# Substitution analysis of a nanobody against a putative quinol monooxygenase

The target was a putative quinol monooxygenase from an unclassified Devosia, possibly one domain of the protein.

Target sequence: MVIISGTITLHPGQREAFLMASRTAIEAARQVEGCNWFVVSADPIDPDIANVYEEWASEAELQSFRNEGPSEDMQRLIATANVQRHFVAKSAPA

Starting nanobody (VHH): QVQLQESGGGLVQAGGSLRLSCAASGRTFDIDAMGWFRQAPGKEREFVAAVVWSNGRTYNADSVKGRFTISRDNAKNTVSLQMNSLKPEDTAVYYCAAGDIILGEYLYFDYWGQGTQVTVSS

Here is the predicted structure of the unmutated complex.
């Protein structure tokens, strides 16, 4: 199991456009059998930050999804990203 | 760590051509994409072109579309930028960049070269 988590900092005023544009990626990812969860959400405190969480059954399924993108129009919205790939050794109910 | 080394910059007359090259070394198997950015004095760094490493799909900024062609050589871990029909406005420091596809849709670049100067004289 692989978790992708972190933050994306948008240029000022661009977060809403980014969140709207990301809906296509979210919908596509959630149709993939190896995708357990996929979300991009506005940070409740910082108006320029979007929070990212992806959960994949395997790294191979994650990589296959990444190889299908990106689209031509998405380069201008991200100022920085701080997103990490985590390899899960063990899972248990919270 | 990924290290990027640009080459091929220089002085060229308007209407001329130049080919930039960038070699990637280190842990290159984690890279999803490579590309070129440029920065003119007093301006923000701007996107020029990118190529997806696995499938060869390319992206160009509107300002260079039809004039610049990005290409890759996965066996040599290199990316090249063929620049044709150069204009004085193309004068800038050109940076090689490498990074990831985020959310399956976005190119984000974590690694940067030192830059190579391109000067286009009228």
């Amino acid at each position: 199991m692989v978790i992708i988590s972190g933050t994306i900092t948008l240029h000022p005023g661009q977060r809403e456009a980014f969140l709207m544009a990301s809906r296509t990626a979210i919908e596509a990812a959630r149709q993939v059998e190896g995708c357990n969860w996929f979300v991009v959400s506005a940070d409740p405190i910082d108006p320029d930050i979007a929070n990212v969480y992806e959960e994949w059954a395997s790294e191979a399924e994650l990589q296959s999804f990444r190889n299908e993108g990106p689209s031509e129009d998405m380069q201008r919205l991200i100022a920085t990203a701080n997103v990490q790939r985590h390899f899960v050794a063990k899972s248990a109910p919270a | 760590q990924v290290q990027l080394q640009e080459s091929g910059g220089g002085l060229v007359q308007a209407g001329g051509s130049l080919r930039l090259s960038c070699a990637a070394s280190g842990r290159t198997f984690d890279i999803d994409a490579m590309g070129w950015f440029r920065q003119a004095p007093g301006k923000e760094r701007e996107f020029v072109a990118a190529v997806v490493w696995s499938n060869g799909r390319t992206y160009n900024a509107d300002s260079v579309k039809g004039r610049f062609t990005i290409s890759r050589d996965n066996a040599k871990n290199t990316v090249s930028l063929q620049m044709n029909s150069l204009k004085p406005e193309d004068t800038a420091v050109y940076y090689c960049a490498a990074g990831d596809i985020i959310l399956g849709e976005y190119l984000y670049f974590d690694y940067w070269g030192q830059g190579t100067q391109v000067t286009v004289s009228s």

The site comprised target helix residues such as F18, A25, M74 and Q75, strand residues including F38, V40 and V52, and the loop from R66 to S71. The binder approached mainly through CDR2 and CDR3. Numbering is sequential along each chain rather than by an antibody scheme. All structures and binding effects were computed; none was measured.

## 1. Y108L

Binder Y108, in CDR3, lay against target I78, T80 and A81. Our model estimated that Y108L diminished binding. The variant could not be placed reliably, and leucine may have covered this patch less well than a flat ring.

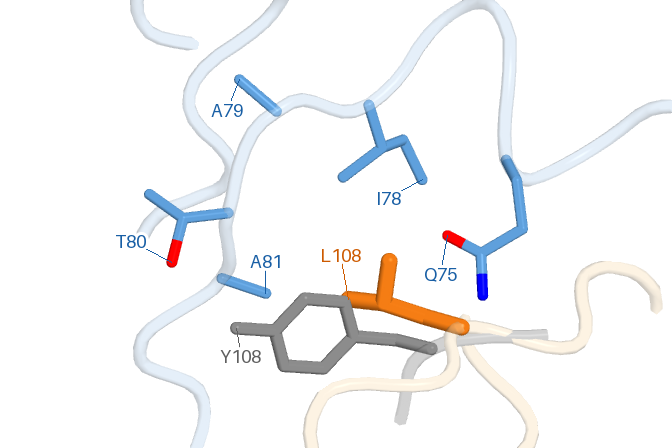
Y108L near target I78, T80 and A81, with the old side chain gray, the new one orange and target residues blue. Only one of the repeated predictions is pictured each time, with dashes for its possible hydrogen bonds; the description keeps to bonds found in a majority of the models.

## 2. Y108F

Y108F removed only the hydroxyl from the same ring beside target I78, T80 and A81. With it, predicted binding came out stronger than for the starting design, and the variant became the running best.

F108 kept those contacts and added target Q75. The pose shifted, bringing binder L103 against target F18 and S22. The gain may have reflected this repositioning more than the hydroxyl's removal itself.

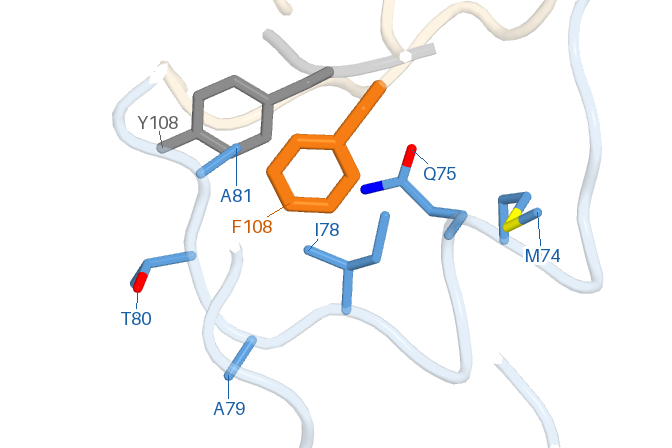
Y108F with target Q75, I78, T80 and A81.

## 3. Y59L/I101M/L103P

Binder Y59 (CDR2) contacted target E68 to P70, while in CDR3, I101 touched target R66 and E68, and L103 sat among target F18, S22, F38, V40 and V52. The binder was changed by Y59L/I101M/L103P, and severe impairment of binding was predicted. No dependable pose emerged. Proline may have distorted CDR3, but its effect was not isolated.

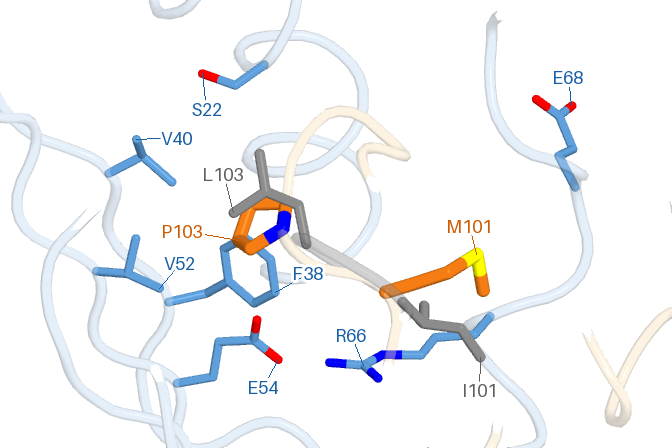
L103P and I101M with target F38, V40, V52, R66 and E68.

## 4. F108M

F108M replaced the binder ring covering target Q75, I78, T80 and A81. Our calculations indicated that it strongly disfavored complex formation. The binding mode was unresolved, suggesting that a flexible hydrophobic chain was a poor stand-in for an aromatic ring.

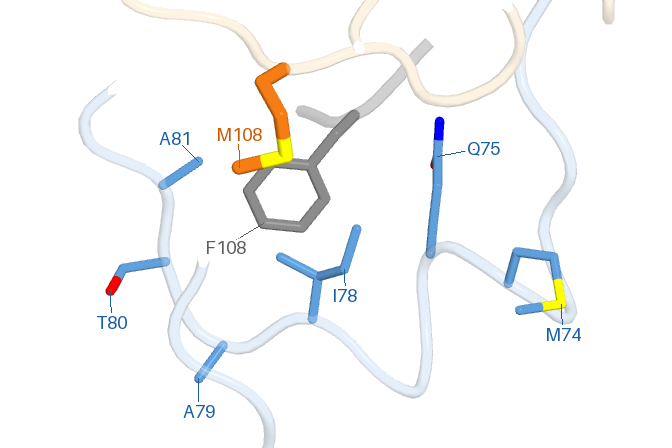
F108M with target Q75, I78, T80 and A81.

## 5. E105R

E105R reversed the charge of a CDR3 residue that touched target A25 and shared a backbone hydrogen bond with target G69. Predicted engagement of the target intensified, and the substitution was kept.

R105 lay along target A25, F65 and E68, hydrogen-bonded to the F65 and S71 backbones, and formed a salt bridge with E68. Better packing and removal of a negative charge near E68 could both have contributed.

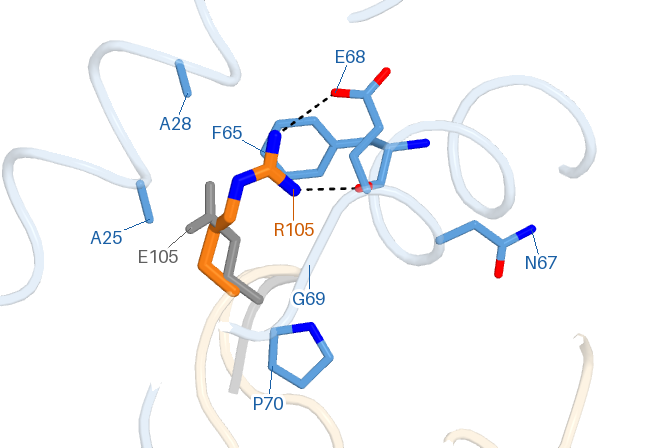
E105R with target A25, F65 and E68.

## 6. I102G/L103R/R105K

In CDR3, binder I102 touched target I78, L103 occupied the pocket around target F38, and R105 paired with target E68. The I102G/L103R/R105K mutant was expected to bind far less avidly than the running best. It could not be positioned with confidence. Burying a charge in a hydrophobic pocket was one plausible cause, although the substitutions were not separated.

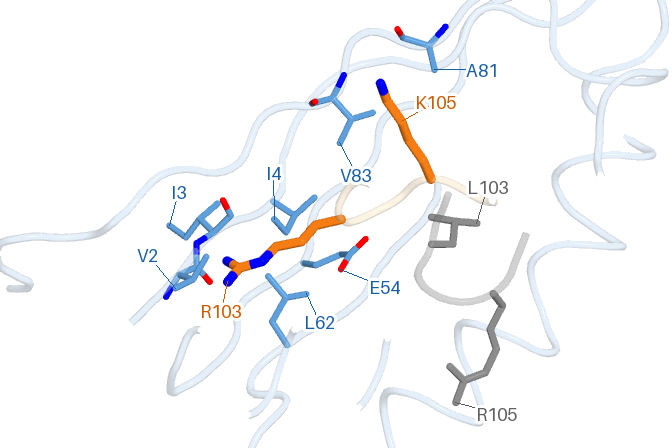
L103R and R105K, with the variant laid onto the earlier design's pose, near target I4, E54, L62 and V83.

## 7. R105P

R105P replaced the binder arginine contacting target A25, F65, E68 and S71. Our model estimated that it greatly diminished binding. Proline retained only A25 and the backbone bond to S71. It probably lacked the reach to cover F65 and E68, and may have constrained the loop.

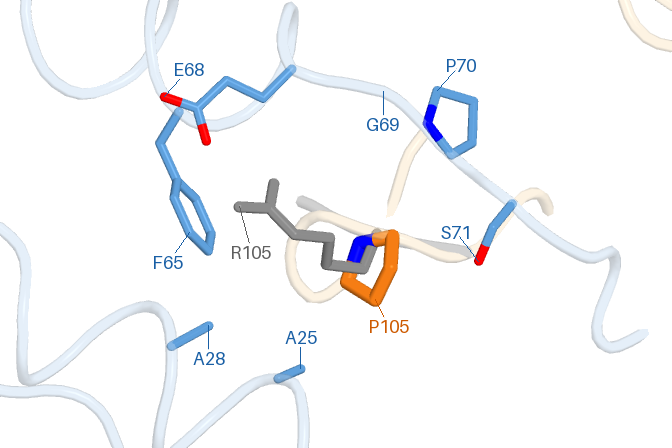
R105P with target A25, F65, E68 and S71.

## 8. D32S/L103S/L107F

Binder D32 (CDR1) formed a salt bridge with target R66, L103 filled the pocket, and L107 (CDR3) touched target P70 and D73. With D32S/L103S/L107F, computed binding came out much weaker than for the running best. No reliable pose was found. A small polar serine may have left the pocket underfilled, though the other changes could also have mattered.

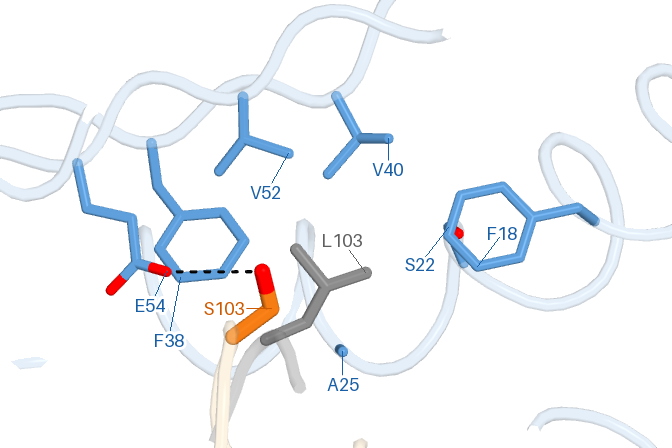
L103S with target F18, F38, V40 and V52.

## 9. V52P/Y59F/Y106H

Binder V52 and Y59, in CDR2, rested on target P70, with Y59 also hydrogen-bonding to the target loop's backbone. Binder Y106 (CDR3) bonded to the target A21 backbone and touched S22, A25, E72 and M74. The binder was changed by V52P/Y59F/Y106H, and the predicted result was a large impairment.

The pose shifted: P52 made no stable contact, F59 packed without hydrogen bonds, and H106 only grazed the target. These losses together probably loosened the interface.

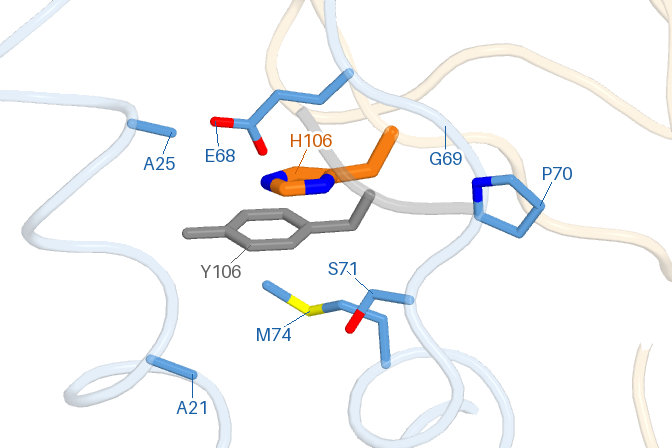
Y106H with target A21, A25, S71 and M74.

## 10. I101W

I101W enlarged a binder residue that by then only brushed target R66 and P70. Our calculations indicated that it favored complex formation, and it was carried forward.

W101 packed against target R66, G69 and P70, and binder I102 reached target I8. The salt bridges from binder D32 and R105 disappeared, suggesting that broad coverage of the loop outweighed them.

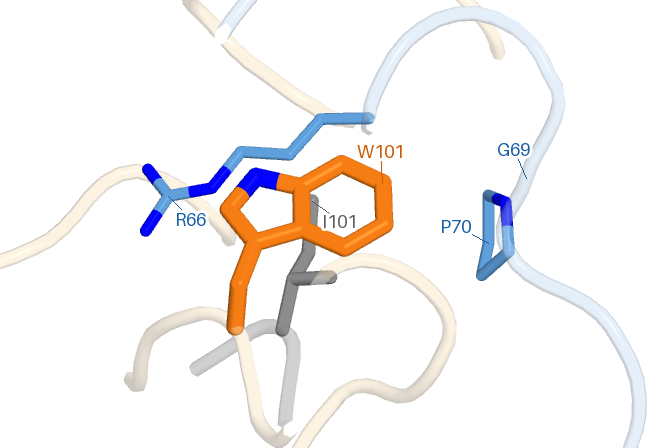
I101W with target R66, G69 and P70.

## 11. Y59W/R105L/Y106F

Binder Y59 touched target P70, R105 lay along target A25, F65 and E68, and Y106 contacted target A21, A25 and M74. Modelled engagement by the Y59W/R105L/Y106F variant intensified, making it the running best.

W59 spanned target E68 to P70 and hydrogen-bonded to the E68 backbone. L105 kept the arginine's packing partners and made backbone bonds with target E68 and G69, while F106 met target E68, S71 and M74. No single substitution could be credited, but a positive charge at 105 appeared dispensable.

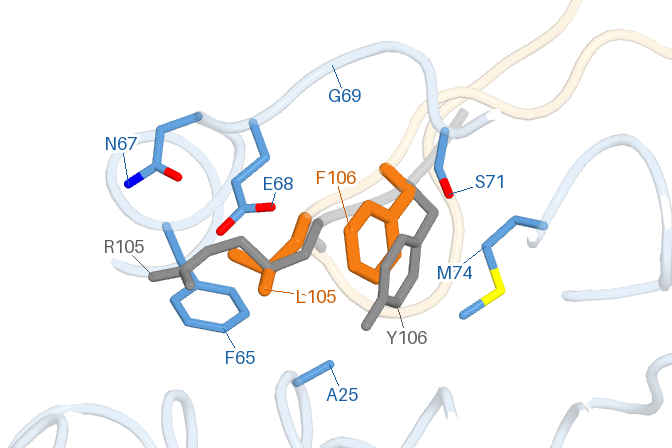
R105L and Y106F with target A25, F65, E68, S71 and M74.

## 12. F108L

F108L exchanged the binder ring on target Q75, I78, T80 and A81 for a branched chain. The mutant was predicted to bind less avidly than the running best. Leucine kept Q75 and I78 but lost T80 and A81, consistent with a need for an aromatic ring's reach.

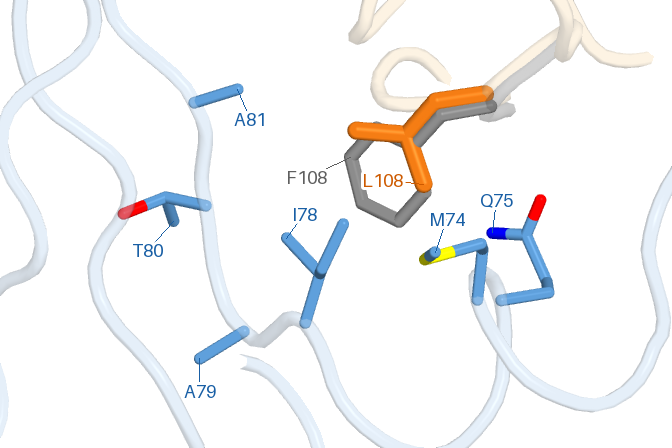
F108L with target Q75, I78, T80 and A81.

## 13. G104L

Binder G104, in CDR3, made only glancing contact with target E54, F65, R66 and N67. Our model estimated that G104L sharply diminished binding. Leucine reached target A29, F38, W56 and F65, so the contacts did not explain the loss. Crowding or reduced backbone freedom may have been responsible.

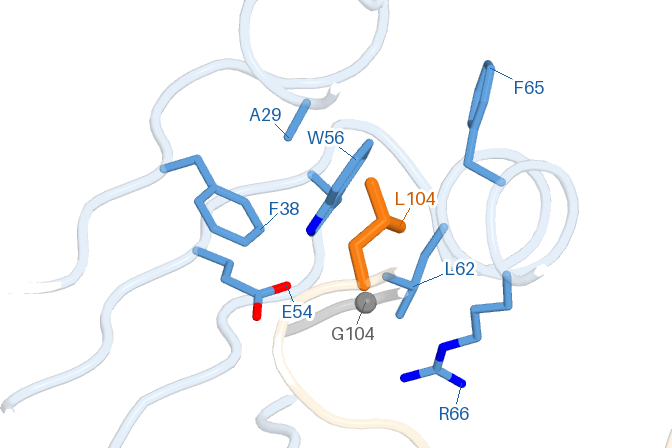
G104L with target A29, F38, W56 and F65.

## 14. L105V/L107Q/F109W

Binder L105 contacted target A25, F65, E68 and G69, L107 rested on target G69 and P70, and F109 (CDR3) touched target Q75. With L105V/L107Q/F109W, predicted binding came out far weaker than for the running best.

V105 lost A25, and both it and Q107 lost their backbone bonds, whereas W109 preserved the Q75 contacts. New salt bridges from binder D100 to target R66 and R85 apparently did not compensate for the looser hold on the loop.

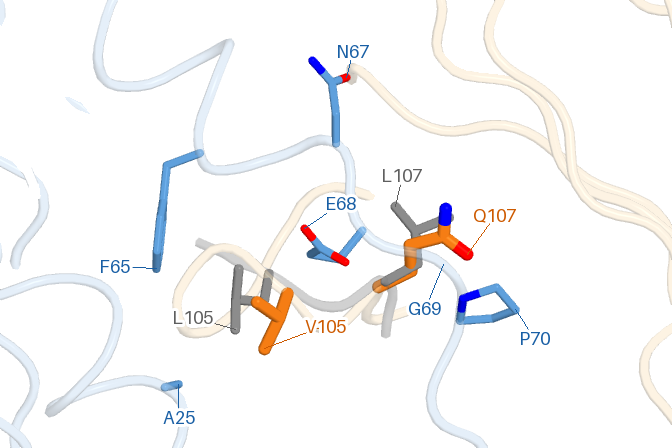
L105V and L107Q with target A25, F65, E68, G69 and P70.

## 15. F109S

Binder F109 lay against target Q75 and hydrogen-bonded to it through its own backbone. The binder was changed by F109S, and a large impairment followed in the model. Serine made no lasting target contact and the pose shifted, suggesting that the ring helped to seat CDR3.

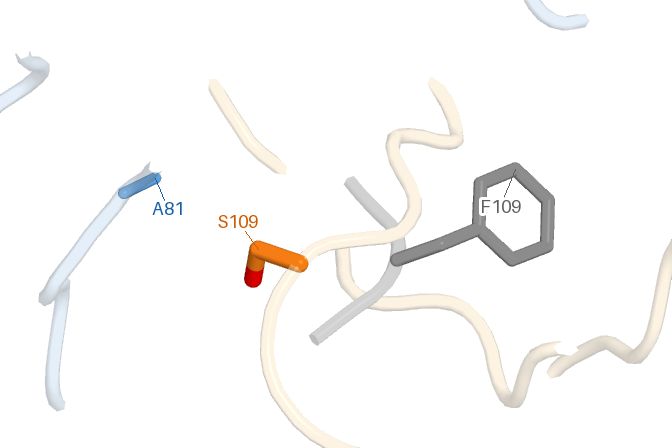
F109S, with the old binder laid onto the new pose, near target A81.

## 16. L103I

L103I altered the branching of the binder residue then contacting target F18, S22, V52 and M74. Our calculations indicated that it disfavored complex formation. Isoleucine gained target A25, F38 and V40 but lost F18 and M74, and binder W59 and L105 lost hydrogen bonds to target E68. Shape therefore seemed to matter alongside hydrophobicity.

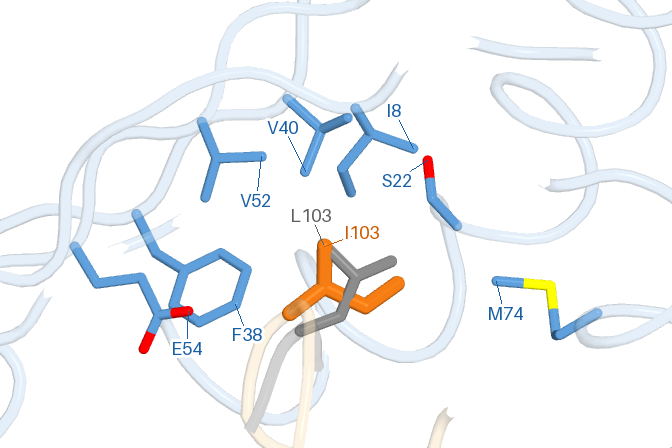
L103I with target S22, F38, V40, V52 and M74.

## 17. F108W

F108W enlarged the binder ring on target Q75, I78, T80 and A81. Predicted engagement persisted essentially unchanged, and F108 was retained. Tryptophan kept these contacts and added target A79, so phenylalanine probably already covered the useful surface.

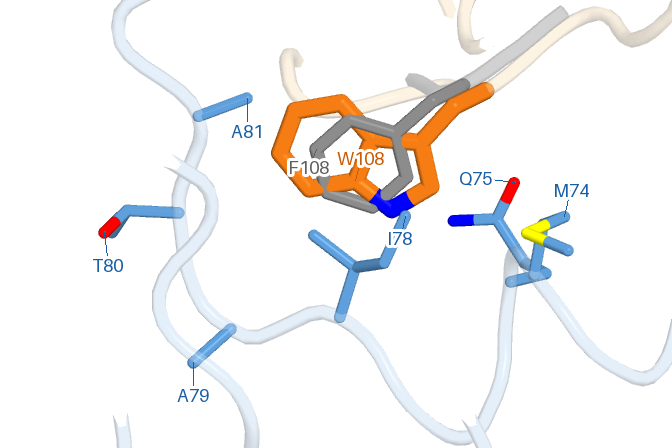
F108W with target Q75 and I78 to A81.

## 18. F108Y

F108Y restored the hydroxyl to the binder ring over the same target patch. The mutant was expected to bind about as well as the running best, which stayed unchanged. Tyrosine lost target T80 but hydrogen-bonded to the A79 backbone. The earlier advantage of phenylalanine thus appeared to depend on the surrounding design.

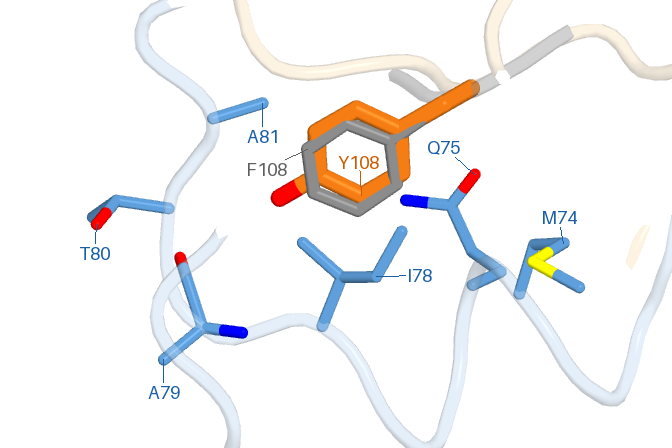
F108Y with target Q75, I78, A79 and A81.

## 19. L103Y

L103Y placed a ring where the binder's leucine touched target F18, S22, V52 and M74. Our model estimated that it greatly diminished binding.

Tyrosine added target I8, F38 and V40 and a hydrogen bond to S22. However, binder R57, W59 and W101 lost interactions with target N67, E68 and G69, respectively. Overfilling the pocket may have disturbed the fit along that loop.

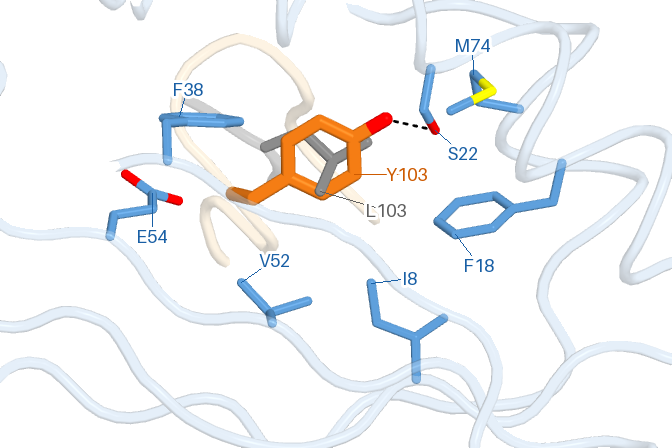
L103Y with target I8, F18, S22, F38, V52 and M74.

## Final design and requirements of the site

The best design arose at step 11 and carried Y59W/I101W/E105L/Y106F/Y108F relative to the start. It was predicted to bind far better than the starting nanobody, with a confidently modelled interface.

Final sequence: QVQLQESGGGLVQAGGSLRLSCAASGRTFDIDAMGWFRQAPGKEREFVAAVVWSNGRTWNADSVKGRFTISRDNAKNTVSLQMNSLKPEDTAVYYCAAGDWILGLFLFFDYWGQGTQVTVSS

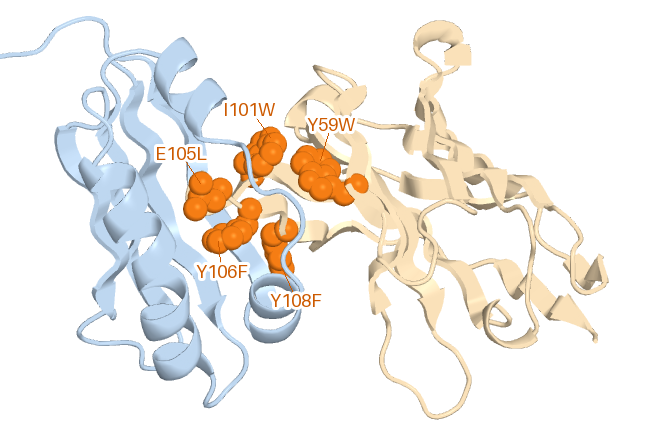
The final complex, with the target pale blue, the binder pale orange and side chains that differ from the start as orange spheres.

The predictions favored a largely hydrophobic CDR3. Binder position 103 was best served by leucine in the pocket bounded by target F18, S22, V52 and M74, next to glycine at 104. Position 108 called for an aromatic ring over target Q75 to A81, with phenylalanine, tyrosine and tryptophan comparable in the final background. Binder F109 on target Q75 also appeared important.

Along the target's R66 to S71 loop, the predictions favored tryptophan at binder 101 and a side chain at 105 that packed against target A25, F65 and E68, as arginine and leucine did. Binder W59, L105 and F106 were supported only as a group. Packing and backbone hydrogen bonds seemed to count for more than salt bridges.

The predictions argued against isoleucine or tyrosine at binder 103, leucine at 104, proline at 105, nonaromatic residues at 108 and serine at 109. Added contacts in the pocket brought no predicted benefit when the hold on the target loop loosened.